# Shaping a minibinder for a LytR family regulator

A protein surface that mixes greasy and positively charged side chains poses two problems at once: a binder must cover the nonpolar patches while giving nearby charges suitable partners. One such surface belongs to our target, a LytR family transcriptional regulator from Gemmatimonadaceae, or possibly one domain of it.

Target sequence: MPVAAALDDTTARAPRGVRIRVRVVNTSGTSGLARRATQHLRDYGFDVVDFTTGTTDTNADTRIAVHTAHPAWALRLQKALGVGTISTDADTSRYVDLTVFVGRDWRPPAETLRP

Starting binder, 94 residues: SSPEEILKEKLEKMSKELPQISKKELAELFEKNKEKYYEKAKKKGNYTLFLWGMMDLALAKFGSMLSDKEREVFEDIVYEFLAKMLDAFKKRDQ

Predicted structure:
Amino acid sequence: MPVAAALDDTTARAPRGVRIRVRVVNTSGTSGLARRATQHLRDYGFDVVDFTTGTTDTNADTRIAVHTAHPAWALRLQKALGVGTISTDADTSRYVDLTVFVGRDWRPPAETLRP
Amino acid sequence: SSPEEILKEKLEKMSKELPQISKKELAELFEKNKEKYYEKAKKKGNYTLFLWGMMDLALAKFGSMLSDKEREVFEDIVYEFLAKMLDAFKKRDQ
């Protein structure tokens, strides 16, 4: 779906015609980051089907778990976020293609005003 | 399966599903650029720059000859090669 020019990087978007189902889990301890990551990823064409707060790990950076045979989808998502370590998760609880565990290293674009 | 067997399977898949892609040209592209992209990523402390940069390079060279479905297959195969290259670079530096 064409949108504002900031979303023109086709290598950071879900590929045209491909539905990538994502679950977002806030593990950062900062309130609201799952919702913000969800809005961001939807703008980049990812189908975030669920977001929630998980167990806080204040030392954890963002992780992207791949549940399918499409690791390149995670690379595109990683580019959209700007951070995230990709790993394969053999867990076959198959309602989503990727799970994003939002960590302390992710800064929403509007949040870069910190000291 | 051994790492060599996994890569052989990916090469066989590329031959079967992406016959228009010259494996020789792809390997030459990677060989020519991999050290430079790794060193850049290492200096910036962000190894994902290796994956992004090398994938972008592969798509720039070969993307115009791929349908949307073929691009999906290409990207997944290339990702596996690049991930193993990155792992090998990181182990070399330990």

Every structure and binding change here comes from computational prediction, not from laboratory measurement.

The binder starts with helices 3 and 4 facing the target, its W52 lying against target L75, Q78, K79 and G82. Each candidate mutates the best design so far.

## D76M + Y79V

Q: What happens with two aliphatic replacements in helix 4?

A: D76M + Y79V is predicted to weaken binding sharply, leaving no reliable pose. Binder D76 hydrogen-bonds to target H70 and the A72 backbone, while binder Y79 covers target P71 and L75. Methionine cannot match those bonds and valine offers less surface, so either could be responsible.

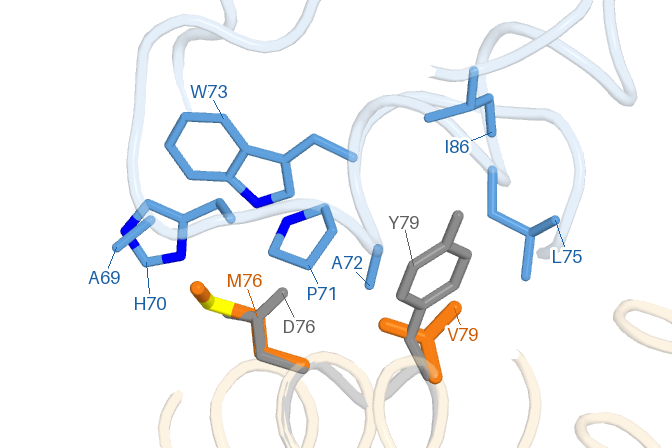
D76->M + Y79->V overlaid on the earlier pose near target H70, P71 and L75, with old side chains gray, new ones orange and target residues blue. Only one of the repeated predictions is pictured each time, with dashes for its possible hydrogen bonds; the text goes by what most predictions agree on, which may be fewer bonds.

## M55->L + E72->D

Q: How do two conservative swaps fare?

A: M55->L + E72->D is computed to be highly unfavorable, and the binder's placement becomes uncertain. Binder M55 rests on target L75; binder E72 touches target P15 and hydrogen-bonds to W73. Leucine's branching or aspartate's shorter reach might spoil the fit.

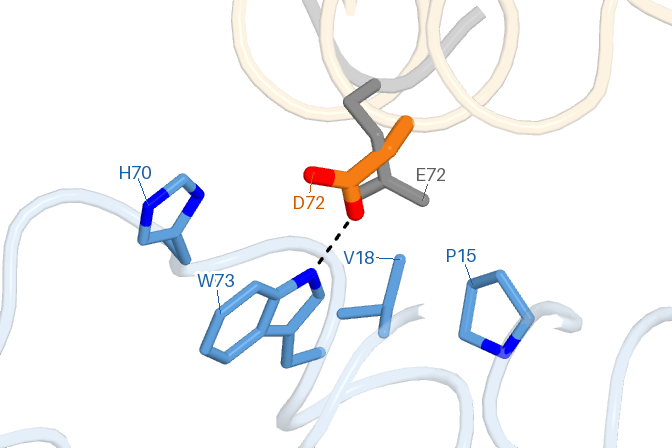
E72->D beside target P15, V18, H70 and W73.

## D56->G + D76->P

Q: What if glycine and proline replace two aspartates?

A: D56->G + D76->P is predicted to impair binding severely. No dependable pose remains. The pair removes binder D56's salt bridge to target K79 and binder D76's hydrogen-bonding group, and both replacements tend to destabilize helices.

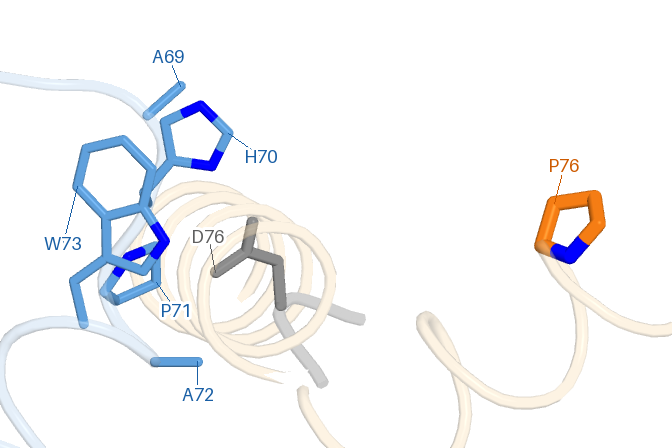
D76->P overlaid on the earlier pose near target H70, P71 and A72.

## E72->Y

Q: How does an aromatic ring do at binder position 72?

A: E72->Y is predicted to weaken binding greatly, with no clear docking arrangement. The glutamate sits against target P15 and W73, where a bulky, rigid ring may be hard to accommodate.

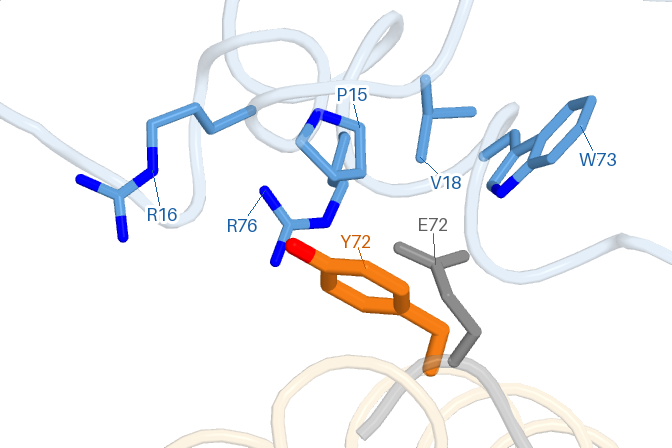
E72->Y among target P15, R16, V18 and W73.

## L59->G + E75->D

Q: What comes of trimming a side chain on each interface helix?

A: L59->G + E75->D is computed to be strongly unfavorable and yields no trustworthy pose. Binder L59 only grazes target T11, but glycine could loosen helix 3. Binder E75 forms a salt bridge with target R76, which aspartate may struggle to reach.

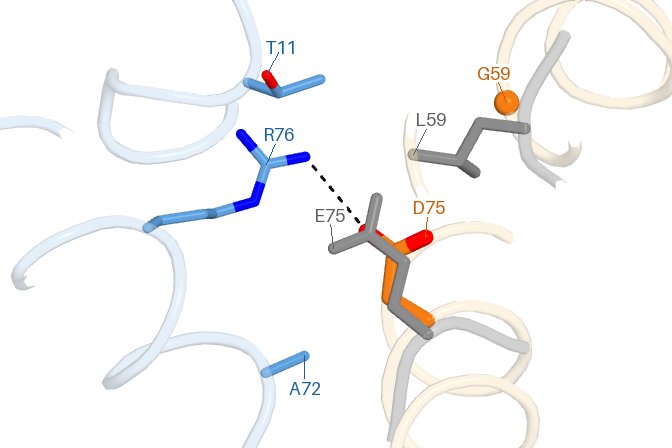
E75->D + L59->G with target T11, A72 and R76.

## G53->D

Q: What does aspartate do in place of a helix 3 glycine?

A: G53->D is predicted to improve binding, giving a new best design so far. Neither residue keeps a consistent target contact, though binder E72 shifts from target P15 to V18. Replacing glycine may steady the helix, but the contacts do not establish why.

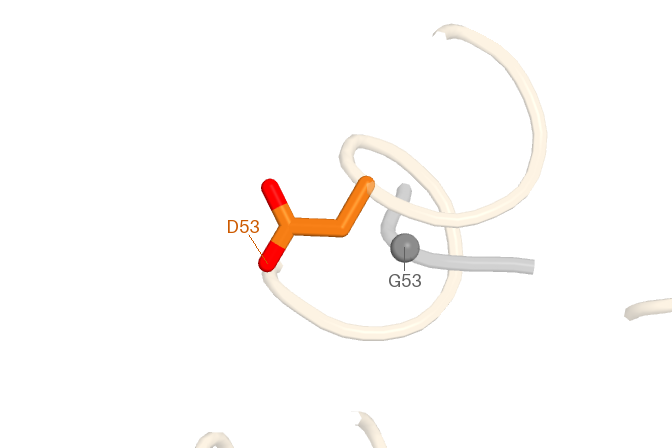
G53->D, with no target residue close enough to draw.

## T48->W + E75->K

Q: What follows from added bulk and a reversed charge?

A: T48->W + E75->K is predicted to impair binding heavily, and the pose becomes unreliable. Tryptophan may crowd target Q78, where binder T48 rests. Lysine, meanwhile, would offer target R76 a like charge in place of a salt bridge.

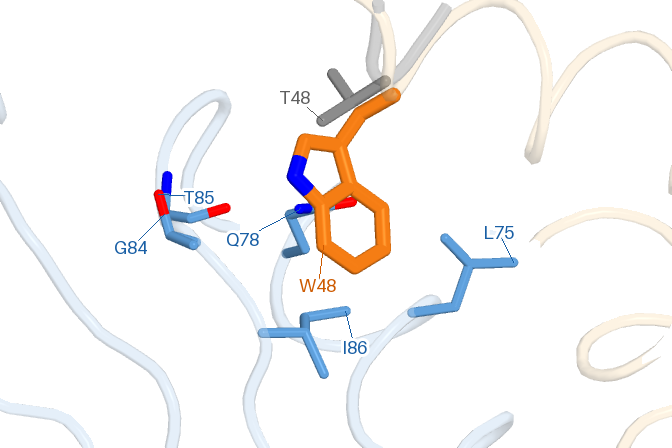
T48->W overlaid on the earlier pose near target L75, Q78 and I86.

## T48->H + L51->Y

Q: How do two new rings in helix 3 fare?

A: T48->H + L51->Y is computed to be very unfavorable, with no settled placement. Binder T48 and L51 sit against target Q78 and L75, respectively. Either ring might be too large there.

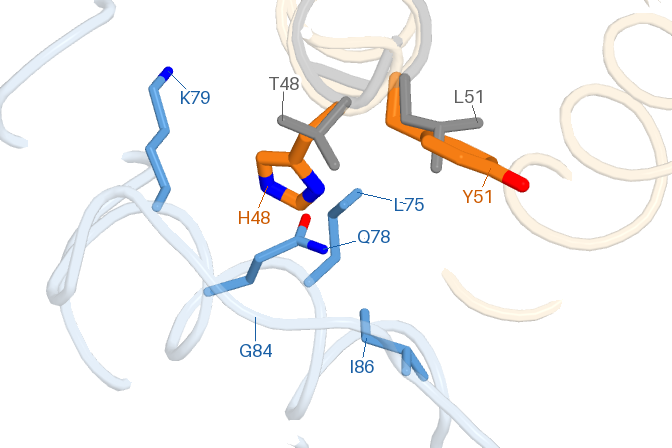
T48->H + L51->Y overlaid on the earlier pose near target L75, Q78 and K79.

## K32->E + E70->Q

Q: What about changing charges in helices 2 and 4?

A: K32->E + E70->Q is predicted to strengthen binding, and both mutations join G53->D in the best design so far. Neither position has a lasting target contact before or after, so the interface does not explain the gain.

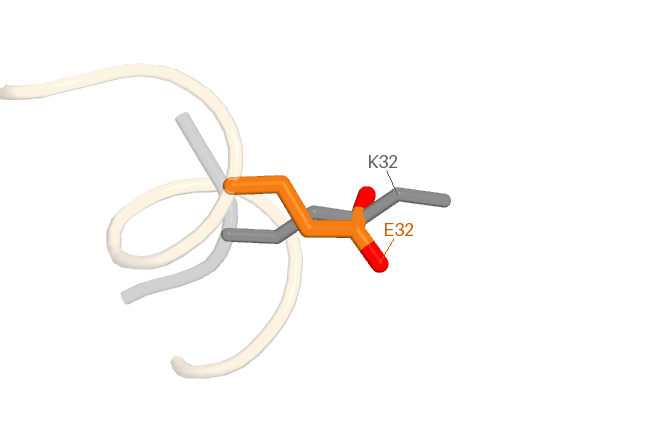
K32->E, with no target residue within drawing range.

## E75->D + D76->A

Q: What happens when neighboring acidic side chains shrink?

A: E75->D + D76->A is predicted to weaken binding drastically, leaving the pose unresolved. Aspartate may fall short of target R76, and alanine's side chain cannot hydrogen-bond to target H70 or the A72 backbone.

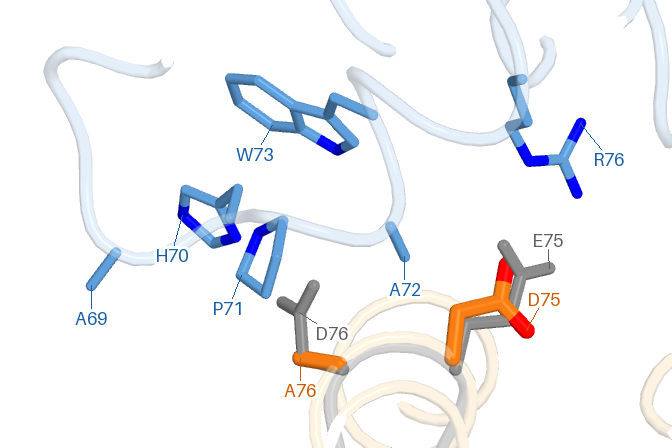
D76->A + E75->D overlaid on the earlier pose near target H70, A72 and R76.

## L51->F + E75->Y

Q: How does one new aromatic on each interface helix perform?

A: L51->F + E75->Y is computed to be deeply unfavorable; no credible pose emerges. Phenylalanine may fit against target L75 less well than leucine, and tyrosine gives up the salt bridge to target R76. Their effects cannot be separated.

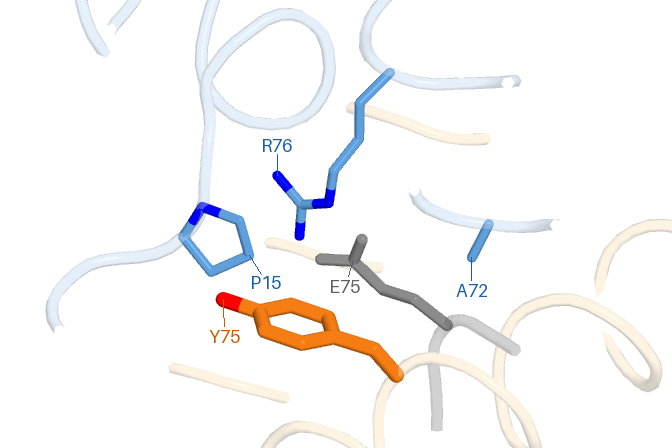
E75->Y beside target P15, A72 and R76.

## D76->K

Q: What does reversing the charge at binder position 76 do?

A: D76->K is predicted to impair binding greatly, with no reliable placement. Aspartate can accept a hydrogen bond from the target's A72 backbone while engaging H70, whereas lysine is a long donor. Together with the methionine, proline and alanine candidates, this suggests a need for a short acceptor.

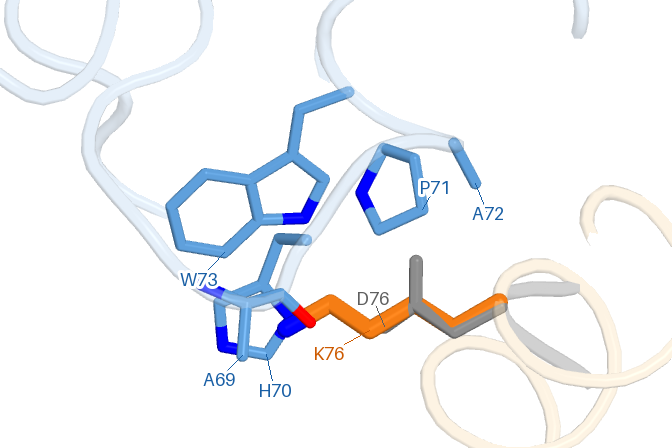
D76->K overlaid on the earlier pose near target H70, P71 and A72.

## P3->K

Q: What about lysine near the binder's N-terminus?

A: P3->K is predicted to weaken binding. Neither residue regularly touches the target, so contacts offer no explanation. Proline often suits the first turn of a helix and may help start helix 1.

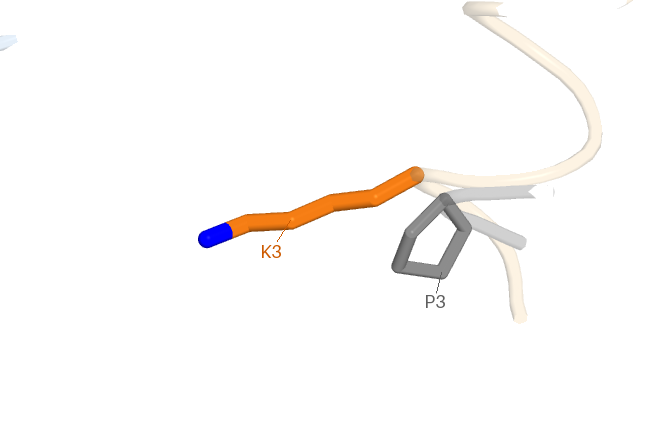
P3->K, with no target residue near enough to show.

## D56->E + E72->Y

Q: How does a longer acid fare alongside tyrosine at position 72?

A: D56->E + E72->Y is computed to be markedly unfavorable. Binder E56 keeps the salt bridge to target K79, but loses the hydrogen bond D56 now makes to target T11 and approaches negatively charged target D9. Binder Y72 touches target P15 and V18 without glutamate's bond to W73. Tyrosine was already unfavorable alone, so E56's share is unclear.

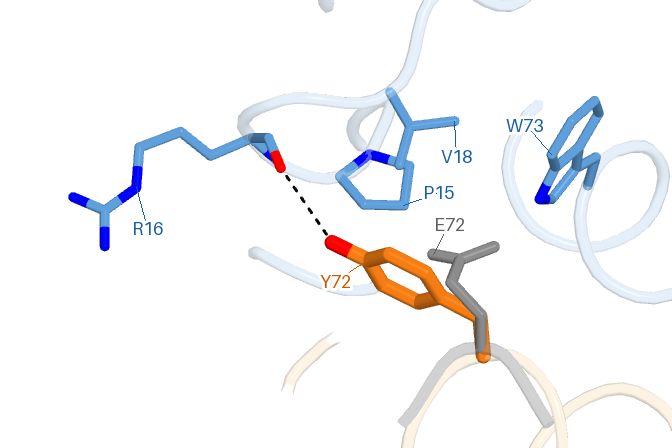
E72->Y next to target P15, R16, V18 and W73.

## R71->W + E80->Q

Q: What follows from neutralizing two helix 4 charges?

A: R71->W + E80->Q is predicted to impair binding severely, and the docking becomes uncertain. Binder R71 lies near the like-charged target R76, while binder E80 just brushes target P71. Tryptophan's bulk may outweigh any relief from repulsion, though glutamine could also contribute.

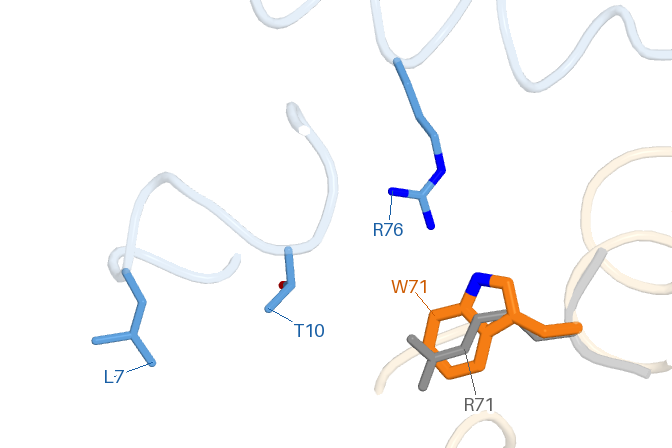
R71->W near target L7, T10 and R76.

## E72->V + I77->L

Q: What do two branched, nonpolar replacements in helix 4 bring?

A: E72->V + I77->L is predicted to improve binding, and both mutations are kept. Binder V72 nestles against target W73, replacing glutamate's hydrogen bond and its contact with V18. Position 77 has no consistent target contact either way. Binder D68 now meets target R16, binder R71 leaves target R76, and binder D76 no longer rests on target P71. Compact valine may fit where tyrosine does not, but neither mutation can take sole credit.

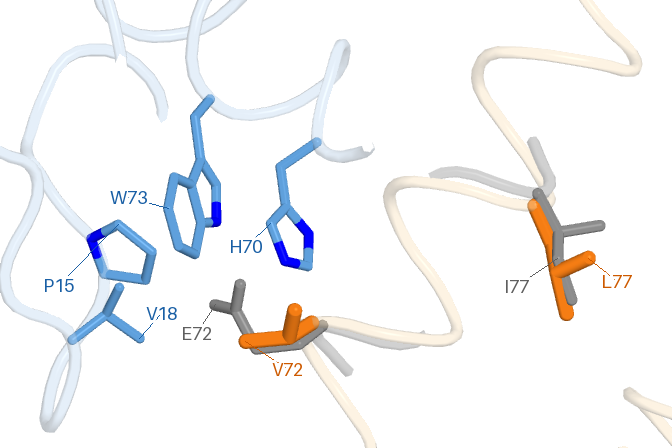
E72->V + I77->L with target P15, V18, H70 and W73.

## What this target wants

The best design overall carries K32->E + G53->D + E70->Q + E72->V + I77->L. It is predicted to bind far better than the start, with a confidently modelled interface.

Final sequence: SSPEEILKEKLEKMSKELPQISKKELAELFEENKEKYYEKAKKKGNYTLFLWDMMDLALAKFGSMLSDKQRVVFEDLVYEFLAKMLDAFKKRDQ

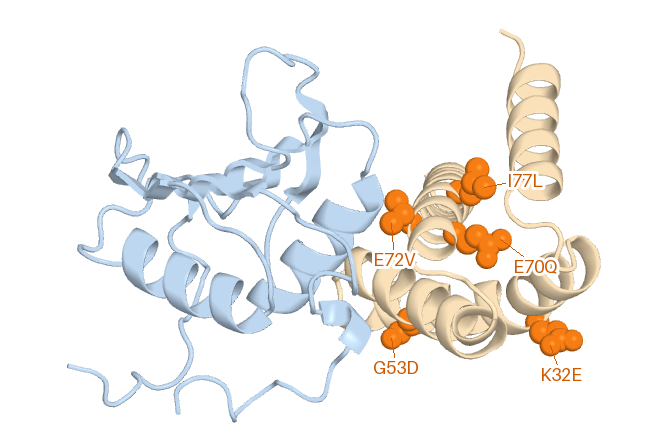
The final complex, with the target pale blue, the binder pale orange and side chains that differ from the start as orange spheres.

The predictions favor nonpolar cover for target L75 from binder L51, W52, M55 and Y79, with small T48 beside target Q78. Binder W52 also hydrogen-bonds to target Q78, although this position is never varied.

Around that core, they favor acids: binder D56 for target K79 and T11, binder E75 for target R76, and binder D76 for target H70 and the A72 backbone. Binder D68 pairs with target R16, despite binder R71's like charge nearby, and compact binder V72 suits target W73.

The clearest things to avoid are lysine at binder position 76, tyrosine at 72 and, less severely, lysine at 3. Paired mutations also caution against rings at 48, 51 or 71 and against shortening or neutralizing E75.